# Fitting an antibody to a loop of the BsuPI domain

A methionine in a loop of the target rests against two side chains of an antibody's heavy chain. That target is an intracellular proteinase inhibitor BsuPI domain-containing protein from Bacillaceae, and the binder is an antibody Fv. All structures and binding changes here are computed predictions, not measurements.

Target: MGLEAKLTYSESGPDSVMLHFVVENNSDASEMVTFRSGQRYDYILYRDGVRIEQFSEGKMFTMIYEEIMVEPGQELSFDIPLKDLQPGRHKVIVWLADSAWPGVRDRLEFDI

Starting design: VH: EVTLKESGPALVKPTQTLTLTCTFSGFSLSTSGMGVGWIRQPPGKALEWLANIFWNDQKPYNPSLKNRLTISKDTSKNQVVLTMTNMDPVDTATYYCARIDNSPGPVWGQGTMVTVSS VL: DIQMTQSPSSLSASVGDRVTITCLASEDISKLLAWYQQKPGKAPKLLIYAASNLQSGVPSRFSGSGSGTDYTLTISSLQPEDFATYYCQQYYEYPLTFGGGTKVEIK

The predicted pose of the binder on its target:
């Protein structure tokens, strides 16, 4: 139904992973994404049930406004590095930084 | 036609406070999304961003200089003022103001050279 | 803070050459990158914004590309008036940061 998210990952080192966050237009209509700042995505990371960080915390994104039309079958892709991870069961929740698309999010779990 | 012009002293002694004024025309800081920024360039060196001020009075500062910078606007006069305290010879540079909107700096002033020396 | 590493710092080329300048960001800047041209004694002039969008009035021989952390400015056929220093700038997050510049000299 419109834009859909898929989150995968790849190992990028012994204590690091690269998240692959993909937002695809699976409909027959063009869909608009509106960014009201430089921010494109956000995430929350947990380790063993404990909240470790949120991506947007401590960042001051620019006030640049951008509208992106995503045509049918097009996608937006983001590679999100997670580095210096401690051992444990990790969970990460990633979402698109457009509040008009609250359902464009996904999550995954992985072990370090 | 959009223009911006910087004005202020050409020579400042160490420890003094620099006050620069950007006077602009062809746009208004009352317009949603509009901003003015300040950038400096030491002779022969790279550009360094200092501060922005936006229509909604948000004022991002370069954190390396935050304790020394103050930015303000007078929308009725089409002016933005930058104040920089405790000037030092390393602050010698050309100072530019620029319009900020949907792109980072589509129009710049000509710049004003400020020399800091005894 | 996002550091912008620009290369080369200088280059010499002949009229008609294809020139490529690169800019590496220390973090993903999601194509929120601008390219400026600066001639001696003049203010910088915006060439490219959003990594690939040509600013109004800029000749089509200038183009930009890239994503993530890696960005490129290309001049497809260098002209005598392209003698200048070129800067990249990220505008993804504050503080806004510039590359160190690339001086292009005509042989």
């Amino acid at each position: 139904m419109g834009l859909e998210a898929k989150l995968t990952y790849s190992e990028s080192g012994p204590d690091s992973v690269m998240l692959h966050f993909v937002v695809e237009n699976n409909s027959d209509a063009s869909e608009m994404v509106t960014f009201r700042s430089g921010q494109r995505y956000d995430y929350i990371l947990y380790r063993d049930g404990v909240r470790i960080e949120q991506f947007s915390e401590g960042k001051m994104f620019t006030m640049i406004y951008e509208e992106i039309m995503v045509e049918p079958g097009q996608e937006l892709s983001f590679d999100i590095p997670l580095k210096d991870l401690q051992p444990g069961r990790h969970k990460v929740i990633v979402w698109l930084a457009d509040s008009a698309w609250p359902g464009v999010r996904d999550r995954l779990e992985f072990d370090i | 036609e959009v223009t911006l012009k910087e004005s202020g002293p050409a020579l400042v002694k160490p420890t003094q406070t620099l006050t620069l004024t950007c006077t602009f025309s062809g746009f208004s800081l009352s317009t949603s999304g509009m901003g003015v920024g300040w950038i400096r360039q030491p002779p022969g060196k790279a550009l360094e961003w200092l501060a922005n001020i936006f229509w909604n009075d948000q004022k991002p500062y370069n954190p390396s200089l935050k304790n020394r910078l103050t930015i303000s606007k007078d929308t009725s006069k089409n002016q933005v003022v930058l104040t920089m305290t405790n000037m030092d010879p390393v602050d010698t540079a050309t100072y530019y103001c620029a319009r900020i909107d949907n792109s980072p700096g589509p129009v710049w002033g000509q710049g004003t050279m400020v020399t800091v020396s005894s | 803070d996002i550091q912008m590493t620009q290369s080369p710092s200088s280059l010499s080329a002949s009229v008609g050459d294809r020139v490529t300048i690169t800019c590496l960001a220390s973090e993903d800047i999601s194509k929120l990158l601008a390219w400026y041209q600066q001639k001696p004694g003049k203010a910088p002039k915006l060439l490219i914004y959003a990594a690939s969008n040509l600013q109004s009035g800029v000749p089509s021989r200038f183009s930009g590309s890239g994503s993530g952390t890696d960005y490129t400015l290309t001049i497809s056929s260098l002209q005598p008036e392209d003698f200048a220093t070129y800067y990249c700038q990220q505008y993804y997050e504050y503080p806004l940061t510039f590359g160190g510049g690339t001086k292009v000299e005509i042989k």

Numbering runs sequentially along each chain. Antibody residues are marked heavy or light, and unmarked residues belong to the target.

The methionine is Met63, and its partners are heavy Phe54 and heavy Gln58. Beside them, CDR-L3 follows the target loop from Lys59 to Ile64, while CDR-L1 covers Gly38 and Arg40. Each trial builds on the current lead, initially the starting design, and is compared with it.

## CDR-L3, CDR-H3 and their neighbours

What does light Y92N do in CDR-L3? It ranks far worse. Light Tyr92 lies against Gly38 and Phe61 and shares a backbone hydrogen bond with Thr62. With asparagine, the complex cannot be placed reliably, which suggests that the ring helps seat the antibody.

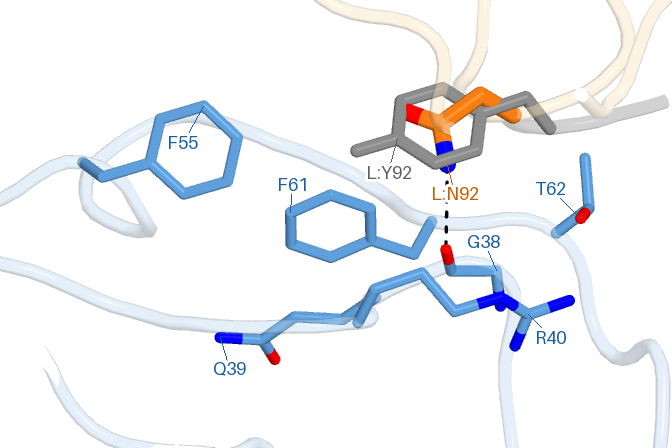
Light Y92N, with the old side chain in gray, the new one in orange, and target residues including Gly38, Phe61 and Thr62 in blue. Dashes in these pictures mark polar contacts in a single prediction; the text counts only contacts that most of the models share.

How does heavy G105I fare in CDR-H3? It ranks better and becomes the current lead. Neither glycine nor isoleucine keeps contact with the target, but nearby heavy Asn102 now meets Ile64. Replacing a flexible glycine may steer the loop toward that contact.

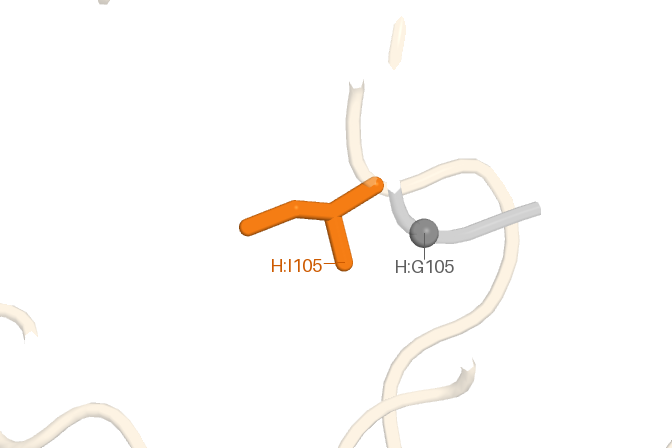
Heavy G105I, with no target residue close enough to draw.

What comes of combining heavy Q58N/N102T with light Y91H? The trio is expected to reduce affinity sharply. The shorter heavy Asn58 hardly reaches Met63, and heavy Thr102 gives up both packing against Ile64 and a hydrogen bond to the Tyr65 backbone. Light His91 keeps its backbone bond to Thr62 but loses Ile64. No single substitution can take the blame.

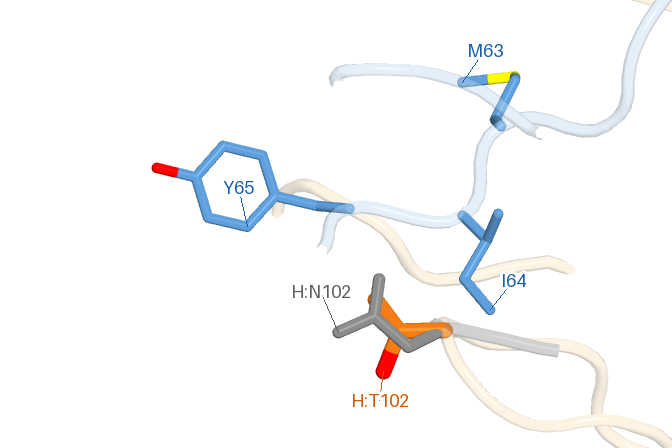
Heavy N102T beside Met63, Ile64 and Tyr65.

And light E93Y in CDR-L3? This substitution is expected to enhance affinity and joins the current lead. Light Glu93 forms a salt bridge with Lys59, whereas tyrosine lies against that lysine and keeps the Phe61 contact. Light Glu27 also loses its bridge to Lys59, while heavy Pro60 picks up Met60. The added packing apparently outweighs the lost charge pairs, perhaps because lysine's long hydrocarbon stem suits a ring.

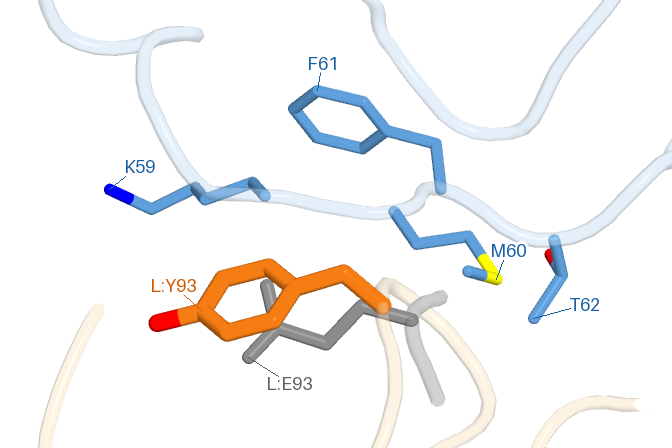
Light E93Y with Lys59, Met60, Phe61 and Thr62.

Where does light Y91D, in the same loop, land? It ranks worse. Aspartate retains both the Thr62 bond and the Ile64 contact, and light Tyr92 even gains a bond to Thr62, so contacts do not explain the drop. Placing a charge beside a hydrophobic side chain may be costly.

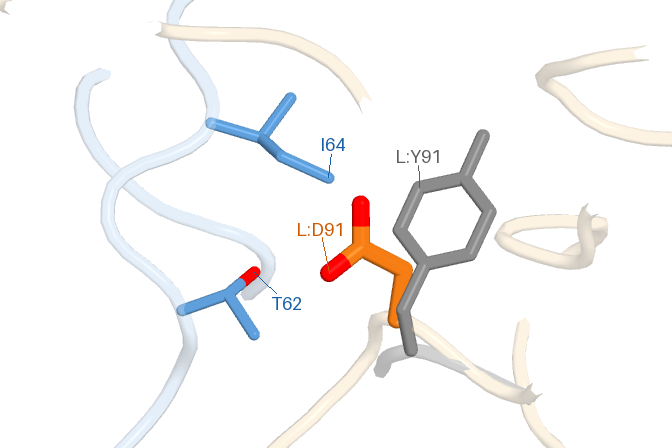
Light Y91D next to Thr62 and Ile64.

What is the effect of heavy S32G/P104T/P106T, spanning CDR-H1 and CDR-H3? The design ranks better, and all three substitutions carry forward. None of these positions holds the target steadily, before or after. However, heavy Ser103 gains a hydrogen bond to the Met63 backbone, and both it and light Leu32 now press against Ile64. Removing the prolines may let CDR-H3 settle differently, though the individual contributions are unknown.

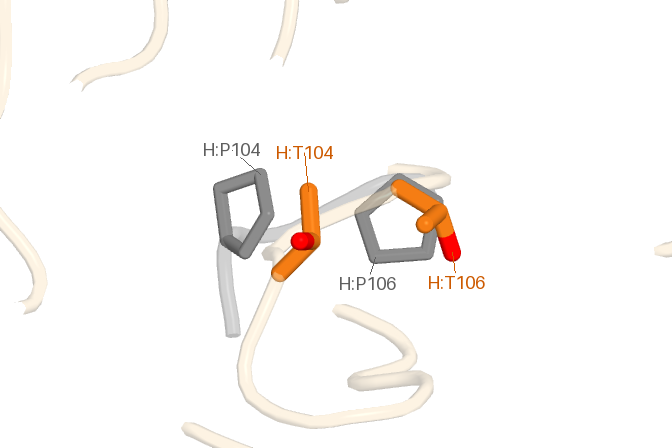
Heavy P104T/P106T, with no target residue near enough to show.

## Along the stretch from Met60 to Tyr65

How does CDR-L3 respond to light Y94D? The substitution is expected to reduce affinity. Light Tyr94 bonds backbone to backbone with Met60 and touches both Met60 and Thr62. Aspartate preserves the Met60 interactions but loses Thr62, probably because it lacks the ring's reach.

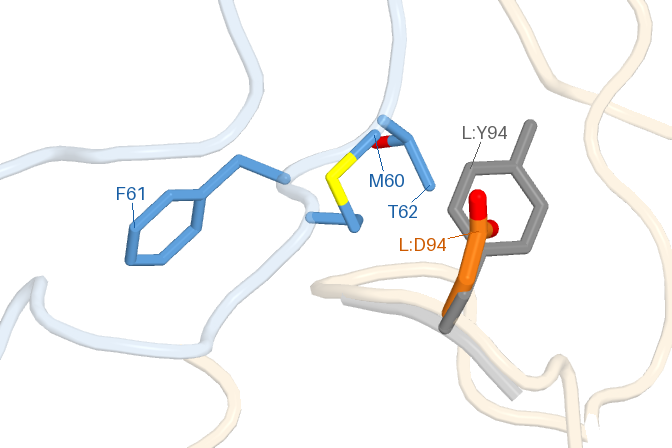
Light Y94D alongside Met60, Phe61 and Thr62.

What about heavy N102I in CDR-H3? It ranks far worse. Isoleucine has no amide to bond with the Tyr65 backbone, and it only grazes Met63 and Ile64. The losses spread: heavy Gln58 leaves Met63, heavy Ser103 loses its bond to that residue, and light Tyr92 drops a bond to Thr62. The asparagine may help align its surroundings.

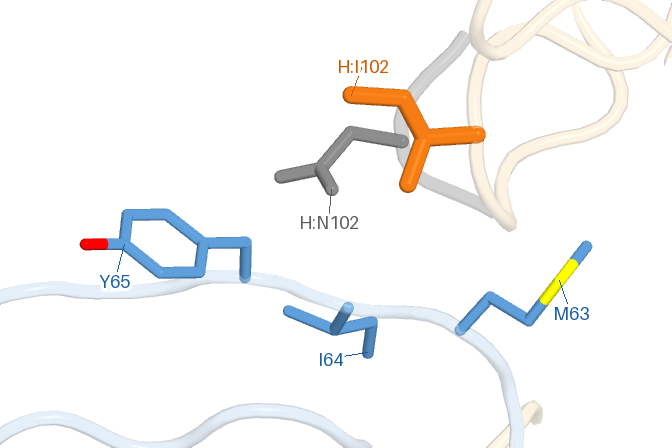
Heavy N102I near Met63, Ile64 and Tyr65.

What happens when heavy P60F/S103L and light S30Y alter three CDRs at once? A large reduction in affinity is expected. Light Tyr30 keeps Arg40, reaches Tyr41 and Phe78, and hydrogen-bonds to Tyr41, while heavy Phe60 stays on Met60. Heavy Leu103 touches Met63 and Ile64 but cannot make serine's hydrogen bond. Heavy Asn102 also releases Ile64 and Tyr65, and heavy Gln58 releases Met63. Gains at the edge seem unable to repay losses along the central loop.

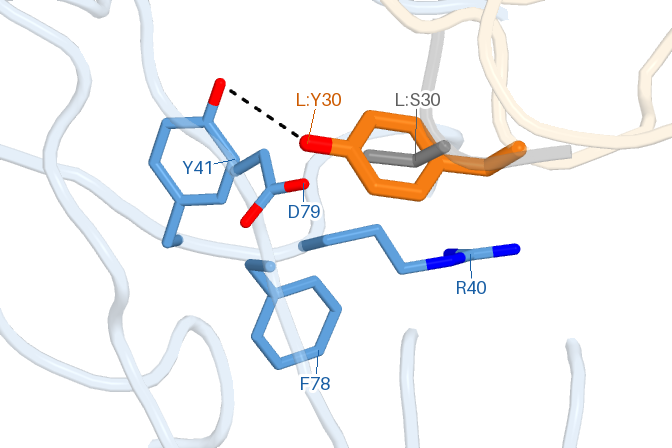
Light S30Y with Arg40, Tyr41, Phe78 and Asp79.

How does arginine compare in CDR-H3, as heavy N102R? It ranks worse. The long, charged side chain merely brushes Met63 and forfeits asparagine's hold on Ile64 and Tyr65. Heavy Ser103 gains a bond to Thr62 as light Tyr92 loses one, and light Asp28 settles against Tyr41, but these shifts apparently do not compensate.

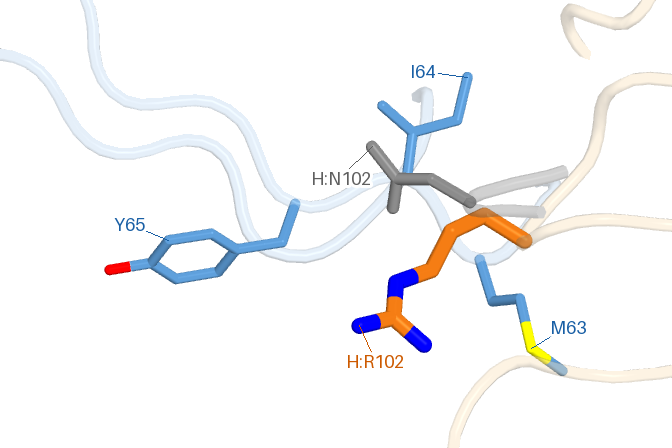
Heavy N102R beside Met63, Ile64 and Tyr65.

What does light Y94T mean for CDR-L3? Affinity is expected to fall. The backbone bond to Met60 survives, but the small, branched threonine loses the packing against both Met60 and Thr62. That points to a side-chain contribution beyond the backbone pairing.

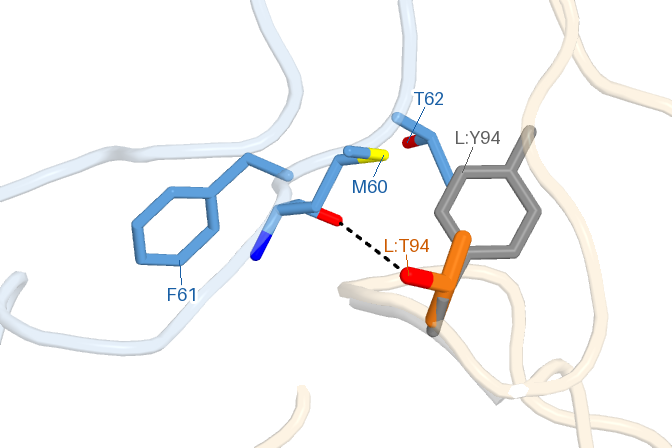
Light Y94T with Met60, Phe61 and Thr62.

Farther along that loop, what follows from light L96K? The design ranks far worse. Both leucine and lysine only skim Thr62, so direct contacts explain little. Elsewhere, light Ser26 loses its backbone bond to Lys83, and light Asp28 meets Pro81. This position usually lies near the junction of the heavy and light domains, where a charge could be disruptive.

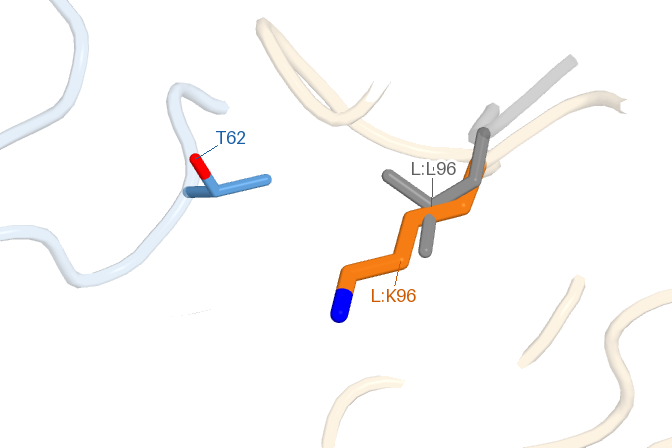
Light L96K next to Thr62.

Does serine in CDR-L3, through light Y94S, make a difference? It does, ranking worse than the current lead. Like aspartate, it keeps the bond and packing with Met60 but loses Thr62. A hydroxyl alone seems a poor replacement for the whole tyrosine.

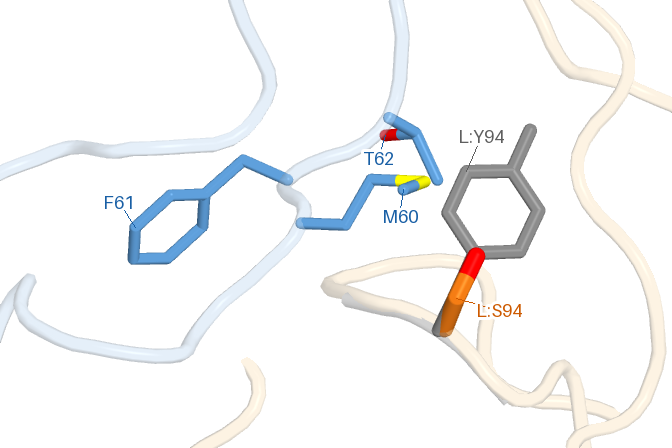
Light Y94S near Met60, Phe61 and Thr62.

## Around Thr62, Met63 and Ile64

How do heavy F54Y/N102S/T106S, in CDR-H2 and CDR-H3, perform together? They are expected to reduce affinity. Heavy Tyr54 still covers Met63, and heavy position 106 still has no lasting contact. Heavy Ser102 loses the Tyr65 bond and scarcely reaches Ile64, making it the likeliest cause, although this trial does not isolate it.

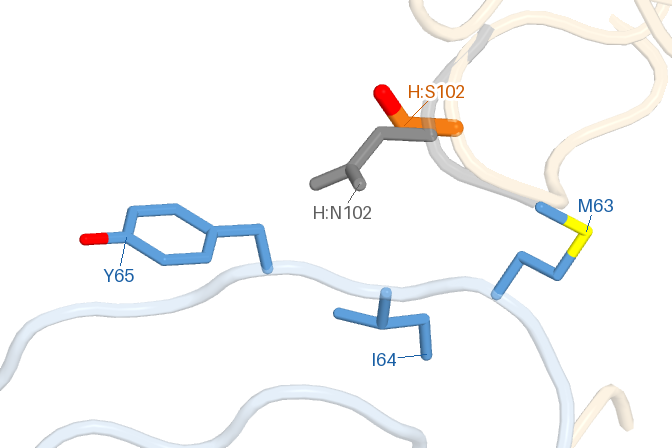
Heavy N102S with Met63, Ile64 and Tyr65.

What does light L32A bring to CDR-L1? It ranks worse. Leucine spans Gly38 and Ile64, whereas alanine makes only glancing contact with Ile64. Heavy Ser103 also slips off Ile64, and light Ser30 off Arg40, suggesting that leucine's bulk supports the neighbouring packing.

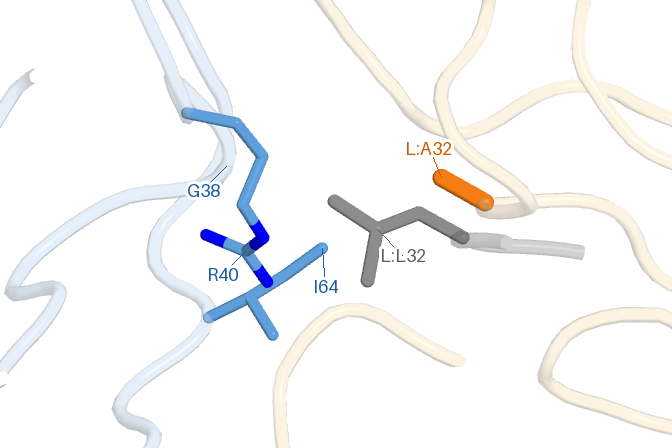
Light L32A among Gly38, Arg40 and Ile64.

Where does light Y91G in CDR-L3 rank? It comes in far below the current lead. Glycine keeps the backbone bond to Thr62 but has no side chain to offer Ile64. Hydrogen bonds also vanish between heavy Asn102 and Tyr65, heavy Ser103 and Met63, and light Ser26 and Lys83. The tyrosine may brace loops from both chains.

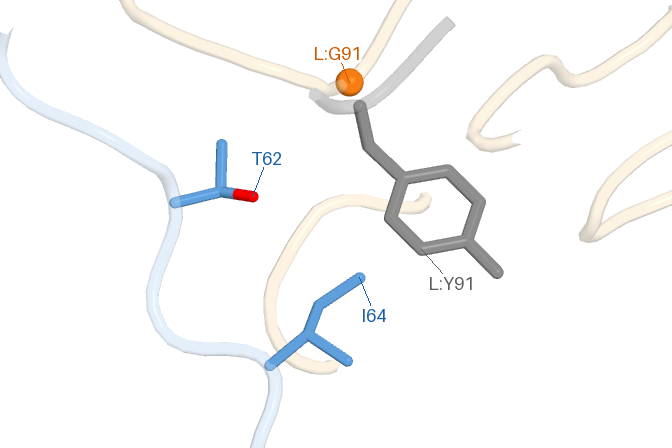
Light Y91G beside Thr62 and Ile64.

How does heavy W55Y play out in CDR-H2? It ranks about the same, and the current lead stays. Tryptophan rests on Met63 while the smaller tyrosine hardly meets it, so this particular contact appears to add little.

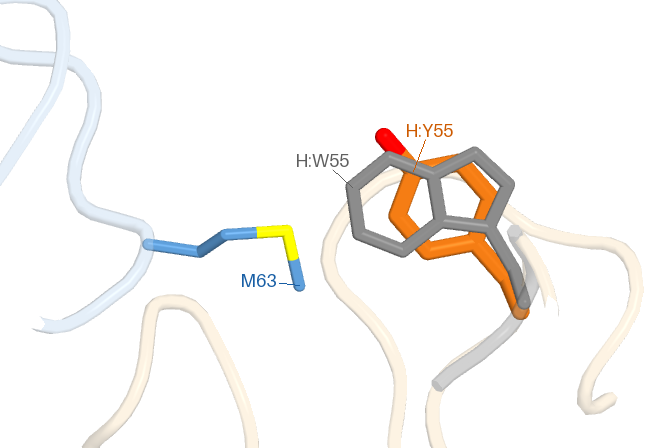
Heavy W55Y next to Met63.

And what of light Y94R in CDR-L3? It is expected to reduce affinity greatly. Arginine keeps the Met60 interactions and, like every replacement tried here, loses Thr62. The contacts do not explain the steeper drop, though a positive charge near Lys59 might contribute.

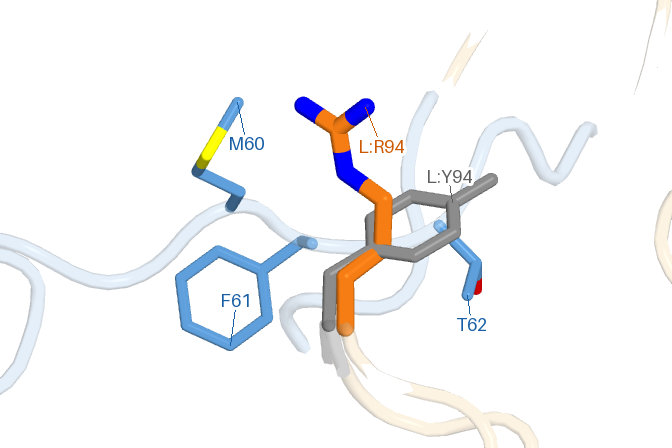
Light Y94R alongside Met60, Phe61 and Thr62.

## The interface as a whole

The best design combines heavy S32G/P104T/G105I/P106T with light E93Y. It ranks far better than the start, and its interface is predicted with confidence.

Final design: VH: EVTLKESGPALVKPTQTLTLTCTFSGFSLSTGGMGVGWIRQPPGKALEWLANIFWNDQKPYNPSLKNRLTISKDTSKNQVVLTMTNMDPVDTATYYCARIDNSTITVWGQGTMVTVSS VL: DIQMTQSPSSLSASVGDRVTITCLASEDISKLLAWYQQKPGKAPKLLIYAASNLQSGVPSRFSGSGSGTDYTLTISSLQPEDFATYYCQQYYYYPLTFGGGTKVEIK

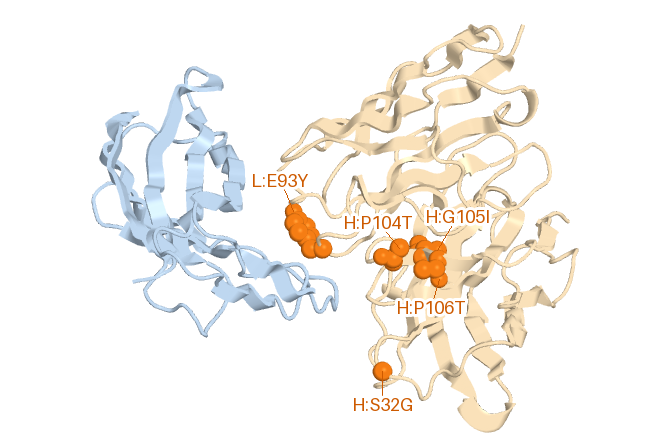
The final complex, with the target in pale blue, the antibody in pale orange, and side chains that differ from the start as orange spheres.

The predictions favor a binder that follows Lys59 through Tyr65, bonding to the backbone while covering the side chains. In CDR-L3, that means a run of tyrosines: light Tyr91 on Ile64, light Tyr92 on Gly38, Phe55 and Phe61, light Tyr93 on Lys59 and Phe61, and light Tyr94 on Met60 and Thr62. Light Leu32 adds hydrophobic bulk beside Ile64.

In CDR-H3, the favored design uses small polar side chains, with heavy Asn102 bonding to the Tyr65 backbone and heavy Ser103 to that of Met63, though the serine is never tested alone. Nearby positions without steady contacts seem to matter through loop shape. Heavy Phe54 and heavy Gln58 cover Met63, and heavy position 55 accepts either tryptophan or tyrosine.

The predictions argue against replacing heavy Asn102, shrinking the light-chain tyrosines or light Leu32, and putting charge at light positions 91, 94 or 96. They also suggest that new contacts at the rim are not worth a looser hold on the central loop.